# Reshaping a minibinder against a Desulfobacterales amidohydrolase

A tryptophan lies in the middle of this site on an amidohydrolase from Desulfobacterales, in a helical stretch flanked by strands and loops. The binder is an 86-residue helical minibinder. Every structure and outcome here comes from computer modelling, and none has been checked by experiment.

Target sequence, which may be one domain of the enzyme: MPIIVIDSHYPPSINQDVLTTWLGAMEKYPRPEDLFKTLIQSAVSSNYDGLRVFSAFQTNPGKYEEAAAYFTKFMTSFFHIEDYYYEMSTWATIEEAMESIGAKMPERS

Starting binder sequence: SEAEYYERKLEELSREAREAIEAGDEIAVSFTAMEMLEVAYELAKAEGPEGDTEEERVARMRRRLREALDRLPPNKTINHLRRELQ

The binder's helix 2 lies across the target's W22 and the neighbouring strands. Helix 3 meets the target around E27 and P30, and helix 4 around Q16, T20 and L23. Each mutant carries one edit to the binder and is compared with the baseline, meaning the best design so far.

## Around the target's Q16, L19 and P30

Problem: K76, in binder helix 4, only grazes the target's Q16. How is the thermodynamic favourability of binding affected by K76->S?

Solution: It is predicted to go up. S76 forms a hydrogen bond with Q16, and the binder's L81 comes to rest against the target's L23. A short side chain with a hydroxyl probably meets the glutamine more readily than a long, flexible lysine does. The edit joins the baseline.

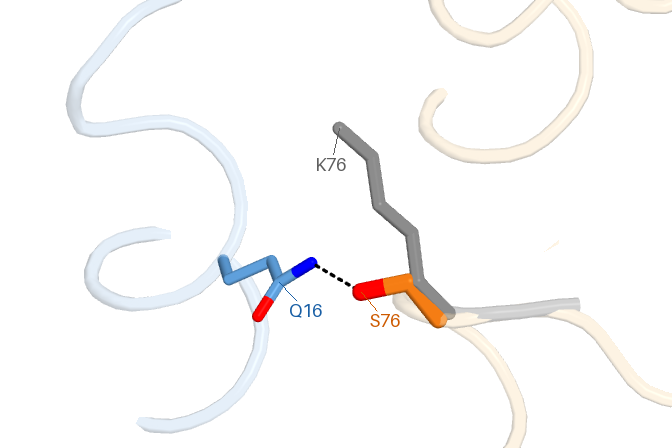
K76->S beside the target's Q16, with the old side chain in gray, the new one in orange and the target in blue. The close-ups each come from a single predicted structure, whose polar contacts are dashed; the text follows the consensus of the predictions, so the two can differ.

Problem: A33, in binder helix 2, sits against the target's L19. Is the A33->R mutant likely to gain or lose affinity for the target?

Solution: It is predicted to lose a great deal. No reliable bound arrangement emerges, so the arginine's contacts are unknown. A long, charged side chain plausibly cannot fit where a methyl group meets a leucine. A33 stays.

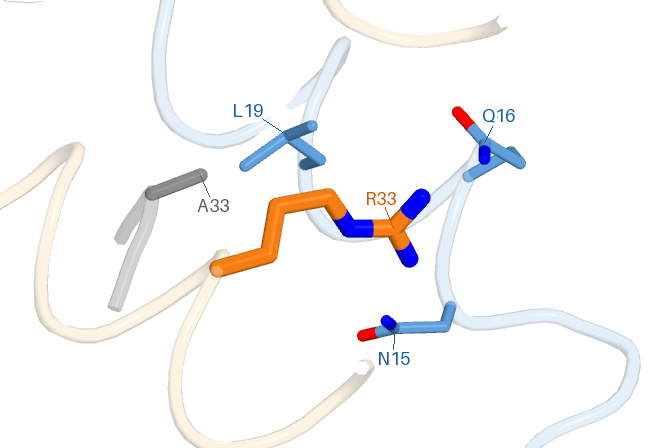
A33->R with the target's N15, Q16 and L19.

Problem: E54, in binder helix 3, leans on P30 in a target loop. Is E54->D expected to be affinity-enhancing or affinity-reducing?

Solution: It is expected to be enhancing. Aspartate keeps both the negative charge and the contact with P30 while being one methylene shorter, so the contacts do not explain the gain. D54 is carried forward alongside S76.

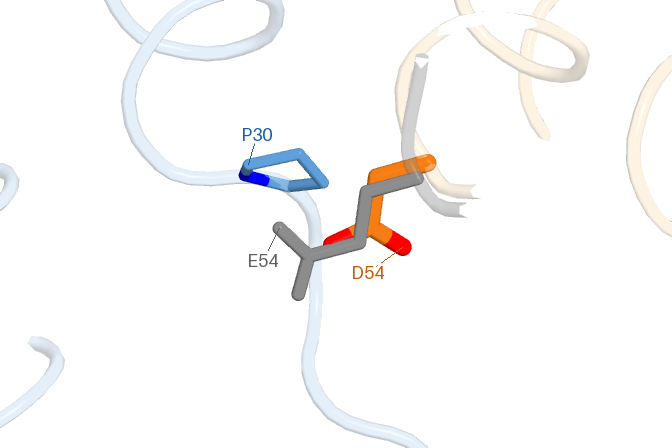
E54->D next to the target's P30.

Problem: The binder's D54 now rests on the target's P30. Which label suits D54->Y: beneficial, detrimental or neutral?

Solution: Neutral, by prediction. Tyrosine still meets P30 and adds a hydrogen bond to the backbone of the target's M26, but the binder's Y41 loses its own contact with P30. The gain and the loss may cancel. The baseline keeps D54.

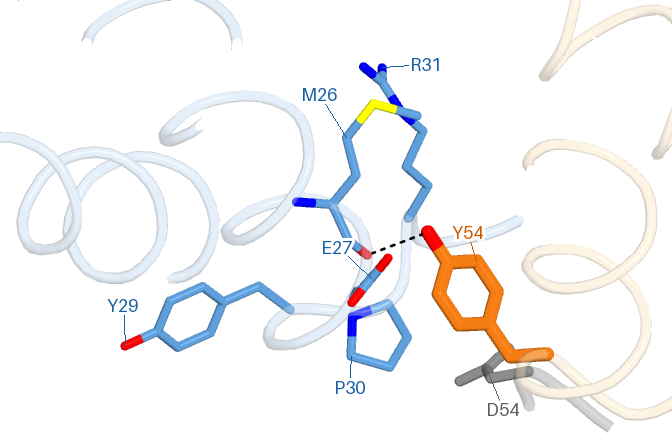
D54->Y among the target's M26, E27, Y29, P30 and R31.

Problem: T77, in binder helix 4, lightly brushes the target's N15, Q16 and L19. What does T77->N do to the thermodynamic favourability of binding?

Solution: The computed favourability goes down. Asparagine brushes the same residues, and the binder's backbone at S76 and N79 gains hydrogen bonds to Q16. In helix 2, F31 gains contact with the target's S46, but L37, E38 and Y41 lose interactions with the target's W22, Q41 and P30, respectively. The larger amide may shift the binder at the expense of the central interface. T77 stays.

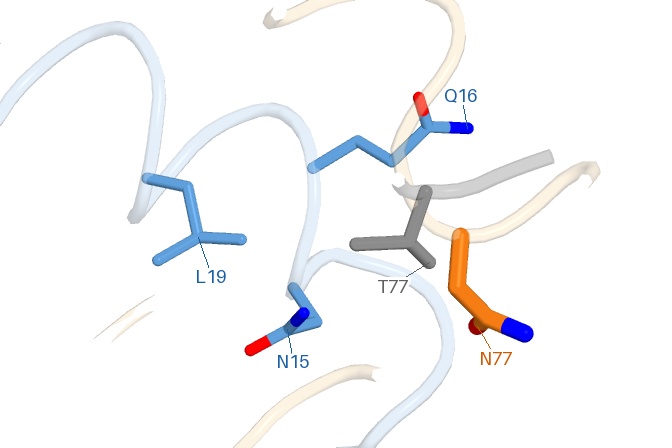
T77->N with the target's N15, Q16 and L19.

Problem: The binder's S76, in helix 4, makes a hydrogen bond to the target's Q16. Is the S76->K mutant likely to gain or lose affinity?

Solution: It is likely to lose affinity, according to the modelling. The restored lysine gives up the hydrogen bond and hardly reaches Q16, which supports the idea that this bond is what makes serine useful. S76 is retained.

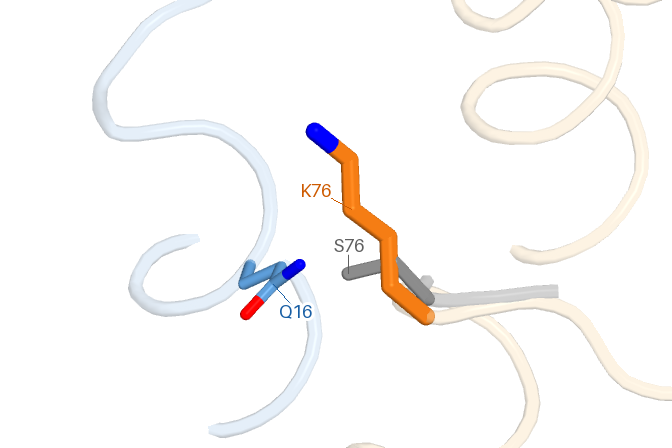
S76->K beside the target's Q16.

## Polar contacts with the target's Q41, T20 and E27

Problem: E38, in binder helix 2, lies against the target's W22 and Q41 and forms hydrogen bonds with Q41 and S42. Is E38->S expected to enhance or reduce affinity?

Solution: It is expected to reduce it. Serine still touches Q41 but loses W22 and the hydrogen bonds. The binder's I27 and Y41 also part from the target's S46 and P30, respectively. Serine seems too short to span the tryptophan and the polar loop, and E38 stays.

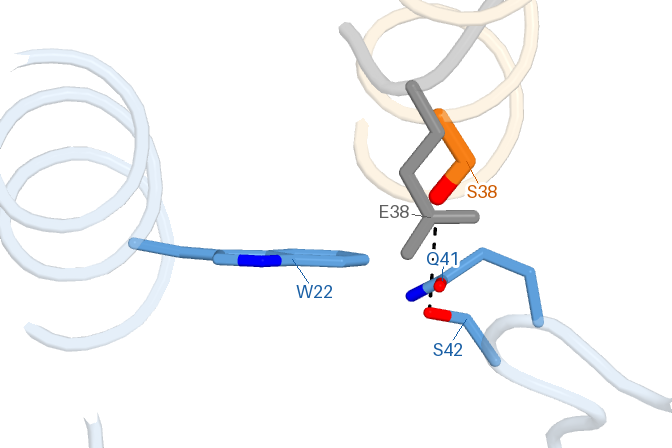
E38->S with the target's W22, Q41 and S42.

Problem: H80, in binder helix 4, contacts the target's Q16 and T20. Is H80->Q best labelled beneficial, detrimental or neutral?

Solution: The prediction is neutral. Glutamine keeps T20 and lets go of Q16, suggesting that another polar side chain of similar length can stand in for the ring. With nothing gained, the baseline keeps H80.

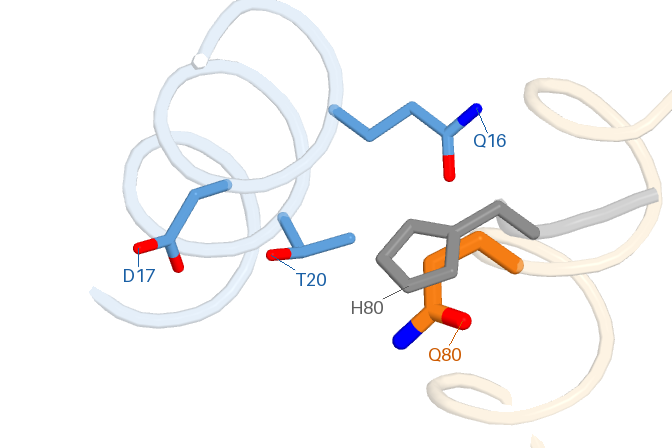
H80->Q near the target's Q16, D17 and T20.

Problem: R62, in binder helix 3, lies along the target's E27 and forms a salt bridge with it. How does the thermodynamic favourability of binding respond to R62->N?

Solution: It is predicted to fall steeply. Asparagine makes a hydrogen bond to E27, but the charge pairing and the packing are gone. A short, neutral amide appears to be a poor substitute for a long, positive side chain opposite this glutamate. R62 stays.

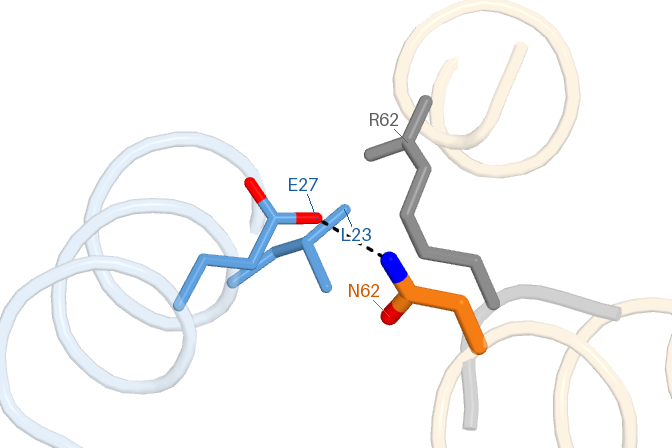
R62->N with the target's L23 and E27.

## Facing the target's W22

Problem: L37, in binder helix 2, nestles against the target's W22, L23 and M26. Is the L37->I mutant likely to gain or lose affinity for the target?

Solution: It is predicted to gain affinity. Isoleucine holds on to W22 and L23 and trades M26 for the target's L19. It has the same size and nonpolar character as leucine but branches closer to the backbone, which probably suits the shape of this patch. I37 joins S76 and D54 in the baseline.

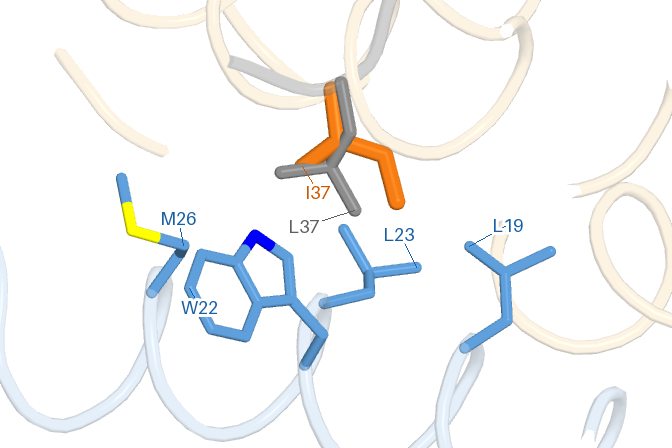
L37->I among the target's L19, W22, L23 and M26.

Problem: The binder's I37 now touches the target's L19, W22 and L23. Should I37->W be expected to enhance affinity or reduce it?

Solution: It is expected to reduce it sharply. The modelling cannot place the binder with any certainty, so no new contacts can be described. Tryptophan is hydrophobic too, but its rigid rings are probably too bulky for a space that takes leucine or isoleucine. I37 stays.

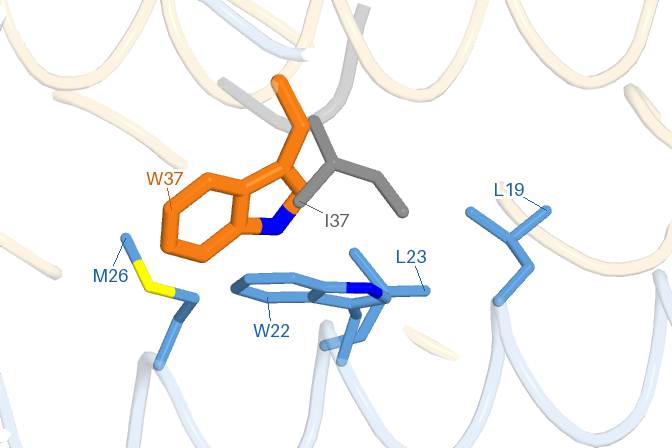
I37->W among the target's L19, W22, L23 and M26.

Problem: In the current baseline, the binder's E38 contacts the target's W22 and Q41, with a hydrogen bond to Q41. Which label fits E38->K: beneficial, detrimental or neutral?

Solution: Strongly detrimental, by prediction. Lysine still reaches W22 and Q41, and its hydrogen bond goes to the target's S42 instead. Since the packing survives, the reversed charge is the likelier cause, perhaps because the target's R31 is nearby. Taken with the serine mutant, this suggests that both reach and charge matter. E38 is retained.

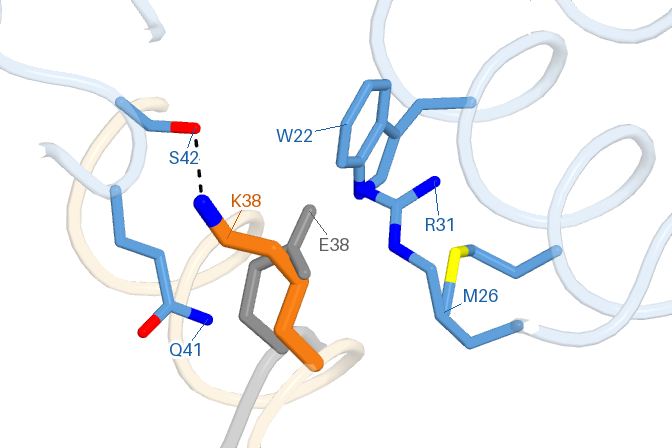
E38->K with the target's W22, M26, R31, Q41 and S42.

## Along the target from Q16 to E33

Problem: The binder's T77, in helix 4, now sits against the target's Q16. How is the thermodynamic favourability of binding affected by T77->S?

Solution: It is predicted to be essentially unaffected. Serine makes a hydrogen bond to Q16 and the binder's L81 gains the target's T20, while its F31 and I37 lose the target's S45 and L19, respectively. Given the result with asparagine, a small hydroxyl side chain may be what suits this position. The baseline keeps T77.

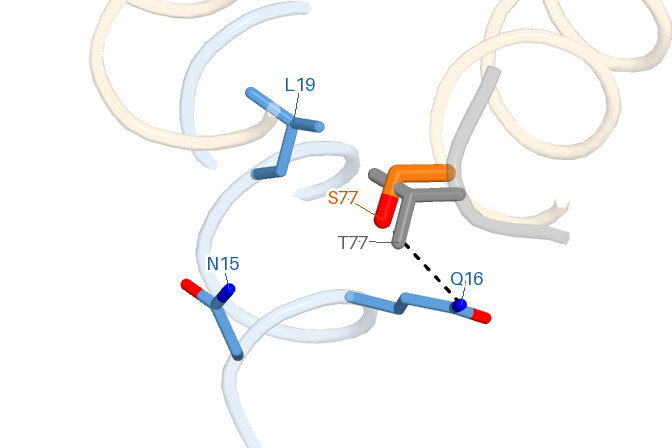
T77->S with the target's N15, Q16 and L19.

Problem: K45, in binder helix 2, makes only glancing contact with the target's E33. Is the K45->I mutant likely to gain or lose affinity?

Solution: Likely neither, as predicted affinity holds. Isoleucine has no lasting contact with the target. Elsewhere, the binder's E42 forms a salt bridge with the target's R31, M61 reaches the target's L23, and M34 replaces A33 and I37 against the target's L19, while E38 loses its hydrogen bond to the target's Q41. The lysine probably contributes little, and these shifts seem to balance. K45 stays.

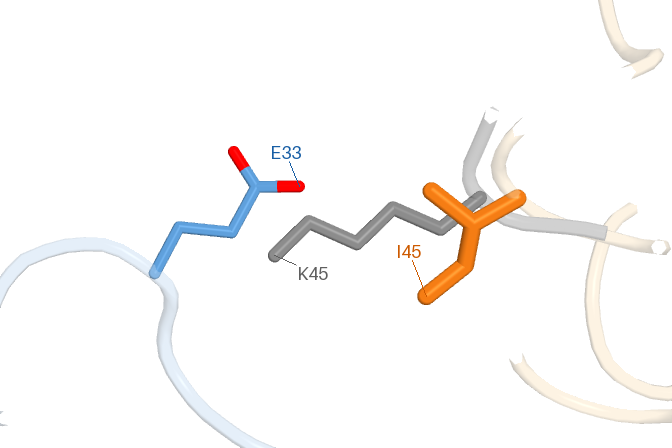
K45->I near the target's E33.

Problem: L85, in binder helix 4, rests against the target's L23. Is L85->E expected to be affinity-enhancing or affinity-reducing?

Solution: It is expected to be reducing. Glutamate still touches L23, and the binder's L65 now does too. The likely cost is chemical, since a carboxylate beside a leucine gives up some contact with water and gets no polar partner in return. L85 stays.

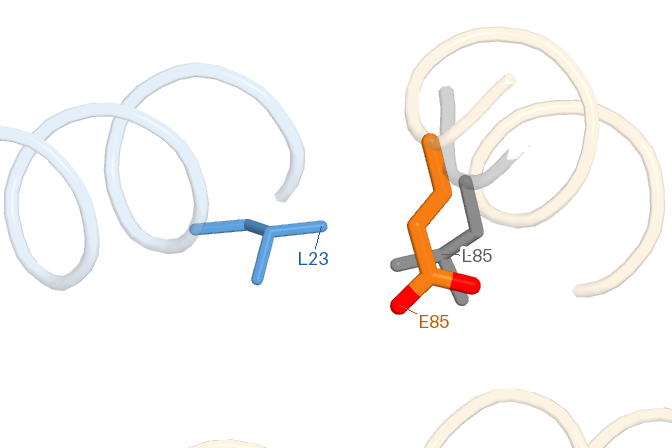
L85->E beside the target's L23.

Problem: V58, in binder helix 3, lies against the target's E27. Would V58->R be labelled beneficial, detrimental or neutral?

Solution: It is predicted to be highly detrimental. Arginine touches E27 without forming a salt bridge. The binder's I37, D54 and H80 lose the target's L19, P30 and T20, respectively, although M34 gains L19, M61 gains the target's L23, and H80 bonds to the backbone of the target's Q16. The long side chain may crowd a spot where the binder's R62 already supplies the positive charge. V58 is retained.

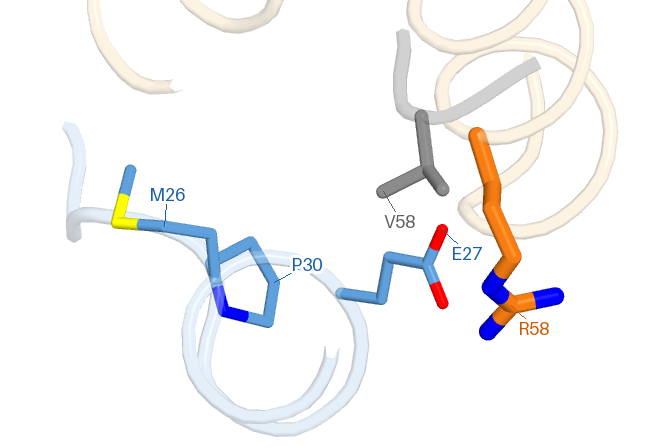
V58->R with the target's M26, E27 and P30.

Problem: E84, in binder helix 4, contacts the target's T20. What happens to the thermodynamic favourability of binding with E84->R?

Solution: The computed favourability stays about level. Arginine only skims the target's T20 and L23, and the binder's I27 and I37 lose the target's S46 and L19, respectively. Tolerance of a charge reversal suggests a position at the rim that is largely exposed to water. The baseline keeps E84.

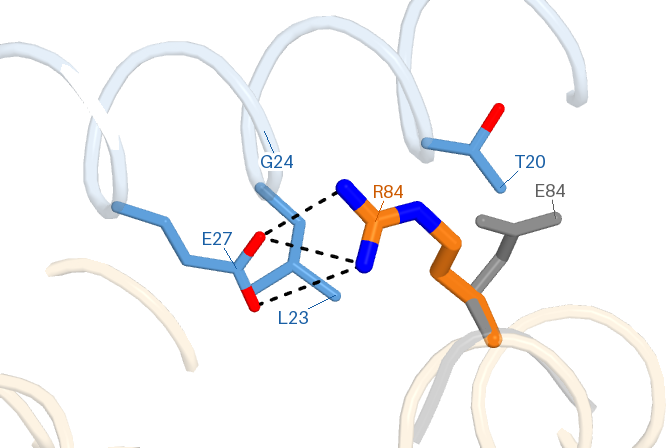
E84->R near the target's T20, L23, G24 and E27.

Problem: Y41, in binder helix 2, covers the target's M26, P30 and R31. Is the Y41->E mutant likely to gain or lose affinity for the target?

Solution: It is predicted to lose affinity. Glutamate keeps M26 and R31 but loses P30, and it forms no salt bridge with the arginine. The binder's M34 also replaces A33 against the target's L19, and L81 moves from the target's L23 to T20. A broad aromatic ring probably covers this surface better than a narrow, charged side chain. Y41 stays.

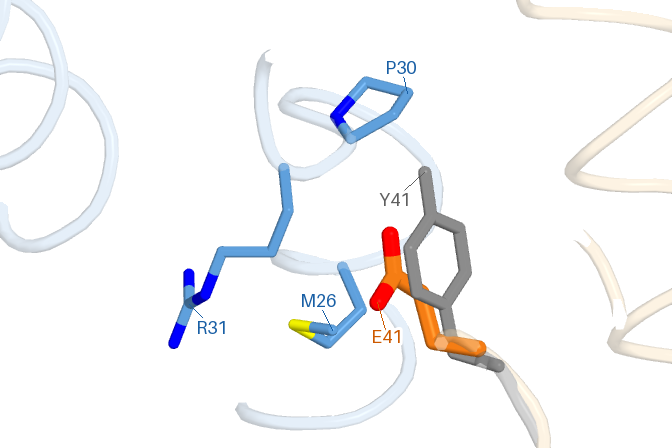
Y41->E with the target's M26, P30 and R31.

## The interface as a whole

The best design overall carries K76->S, E54->D and L37->I. It is predicted to bind far better than the starting design, and its interface is modelled with confidence.

Final binder sequence: SEAEYYERKLEELSREAREAIEAGDEIAVSFTAMEMIEVAYELAKAEGPEGDTDEERVARMRRRLREALDRLPPNSTINHLRRELQ

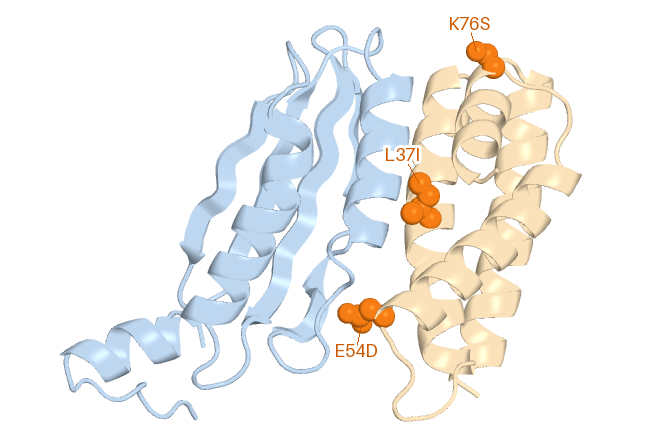
The whole final complex, with the target in pale blue, the binder in pale orange and the side chains that differ from the start as orange spheres.

The predictions favor a closely fitted nonpolar centre over the target's L19, W22 and L23. On the binder, that means a small residue at 33, isoleucine at 37 and a hydrophobic residue such as leucine at 85. Next to this centre, they favor an aromatic ring at 41 over the target's M26, P30 and R31, and a compact side chain at 58. The binder's I27, F31 and M34 cover the target's strands, though no edit tests them.

Among the binder's polar positions, the predictions favor glutamate at 38 beside the target's W22 and Q41, arginine at 62 opposite its E27, and serine at 76 with threonine or serine at 77 facing its Q16. At binder position 54, aspartate does better than glutamate and tyrosine about matches aspartate, for reasons that remain unclear. Positions 45, 80 and 84 each tolerate the substitution tried.

The edits to avoid, by prediction, are those that put bulky side chains at 33, 37 or 58, remove or reverse the charge at 38, give up the salt bridge at 62, or place an acid at 41 or 85. A nearby opposite charge is not reason enough to add a charged residue, because the modelled gains against this target all come from side chains of the same size or smaller at positions already facing it.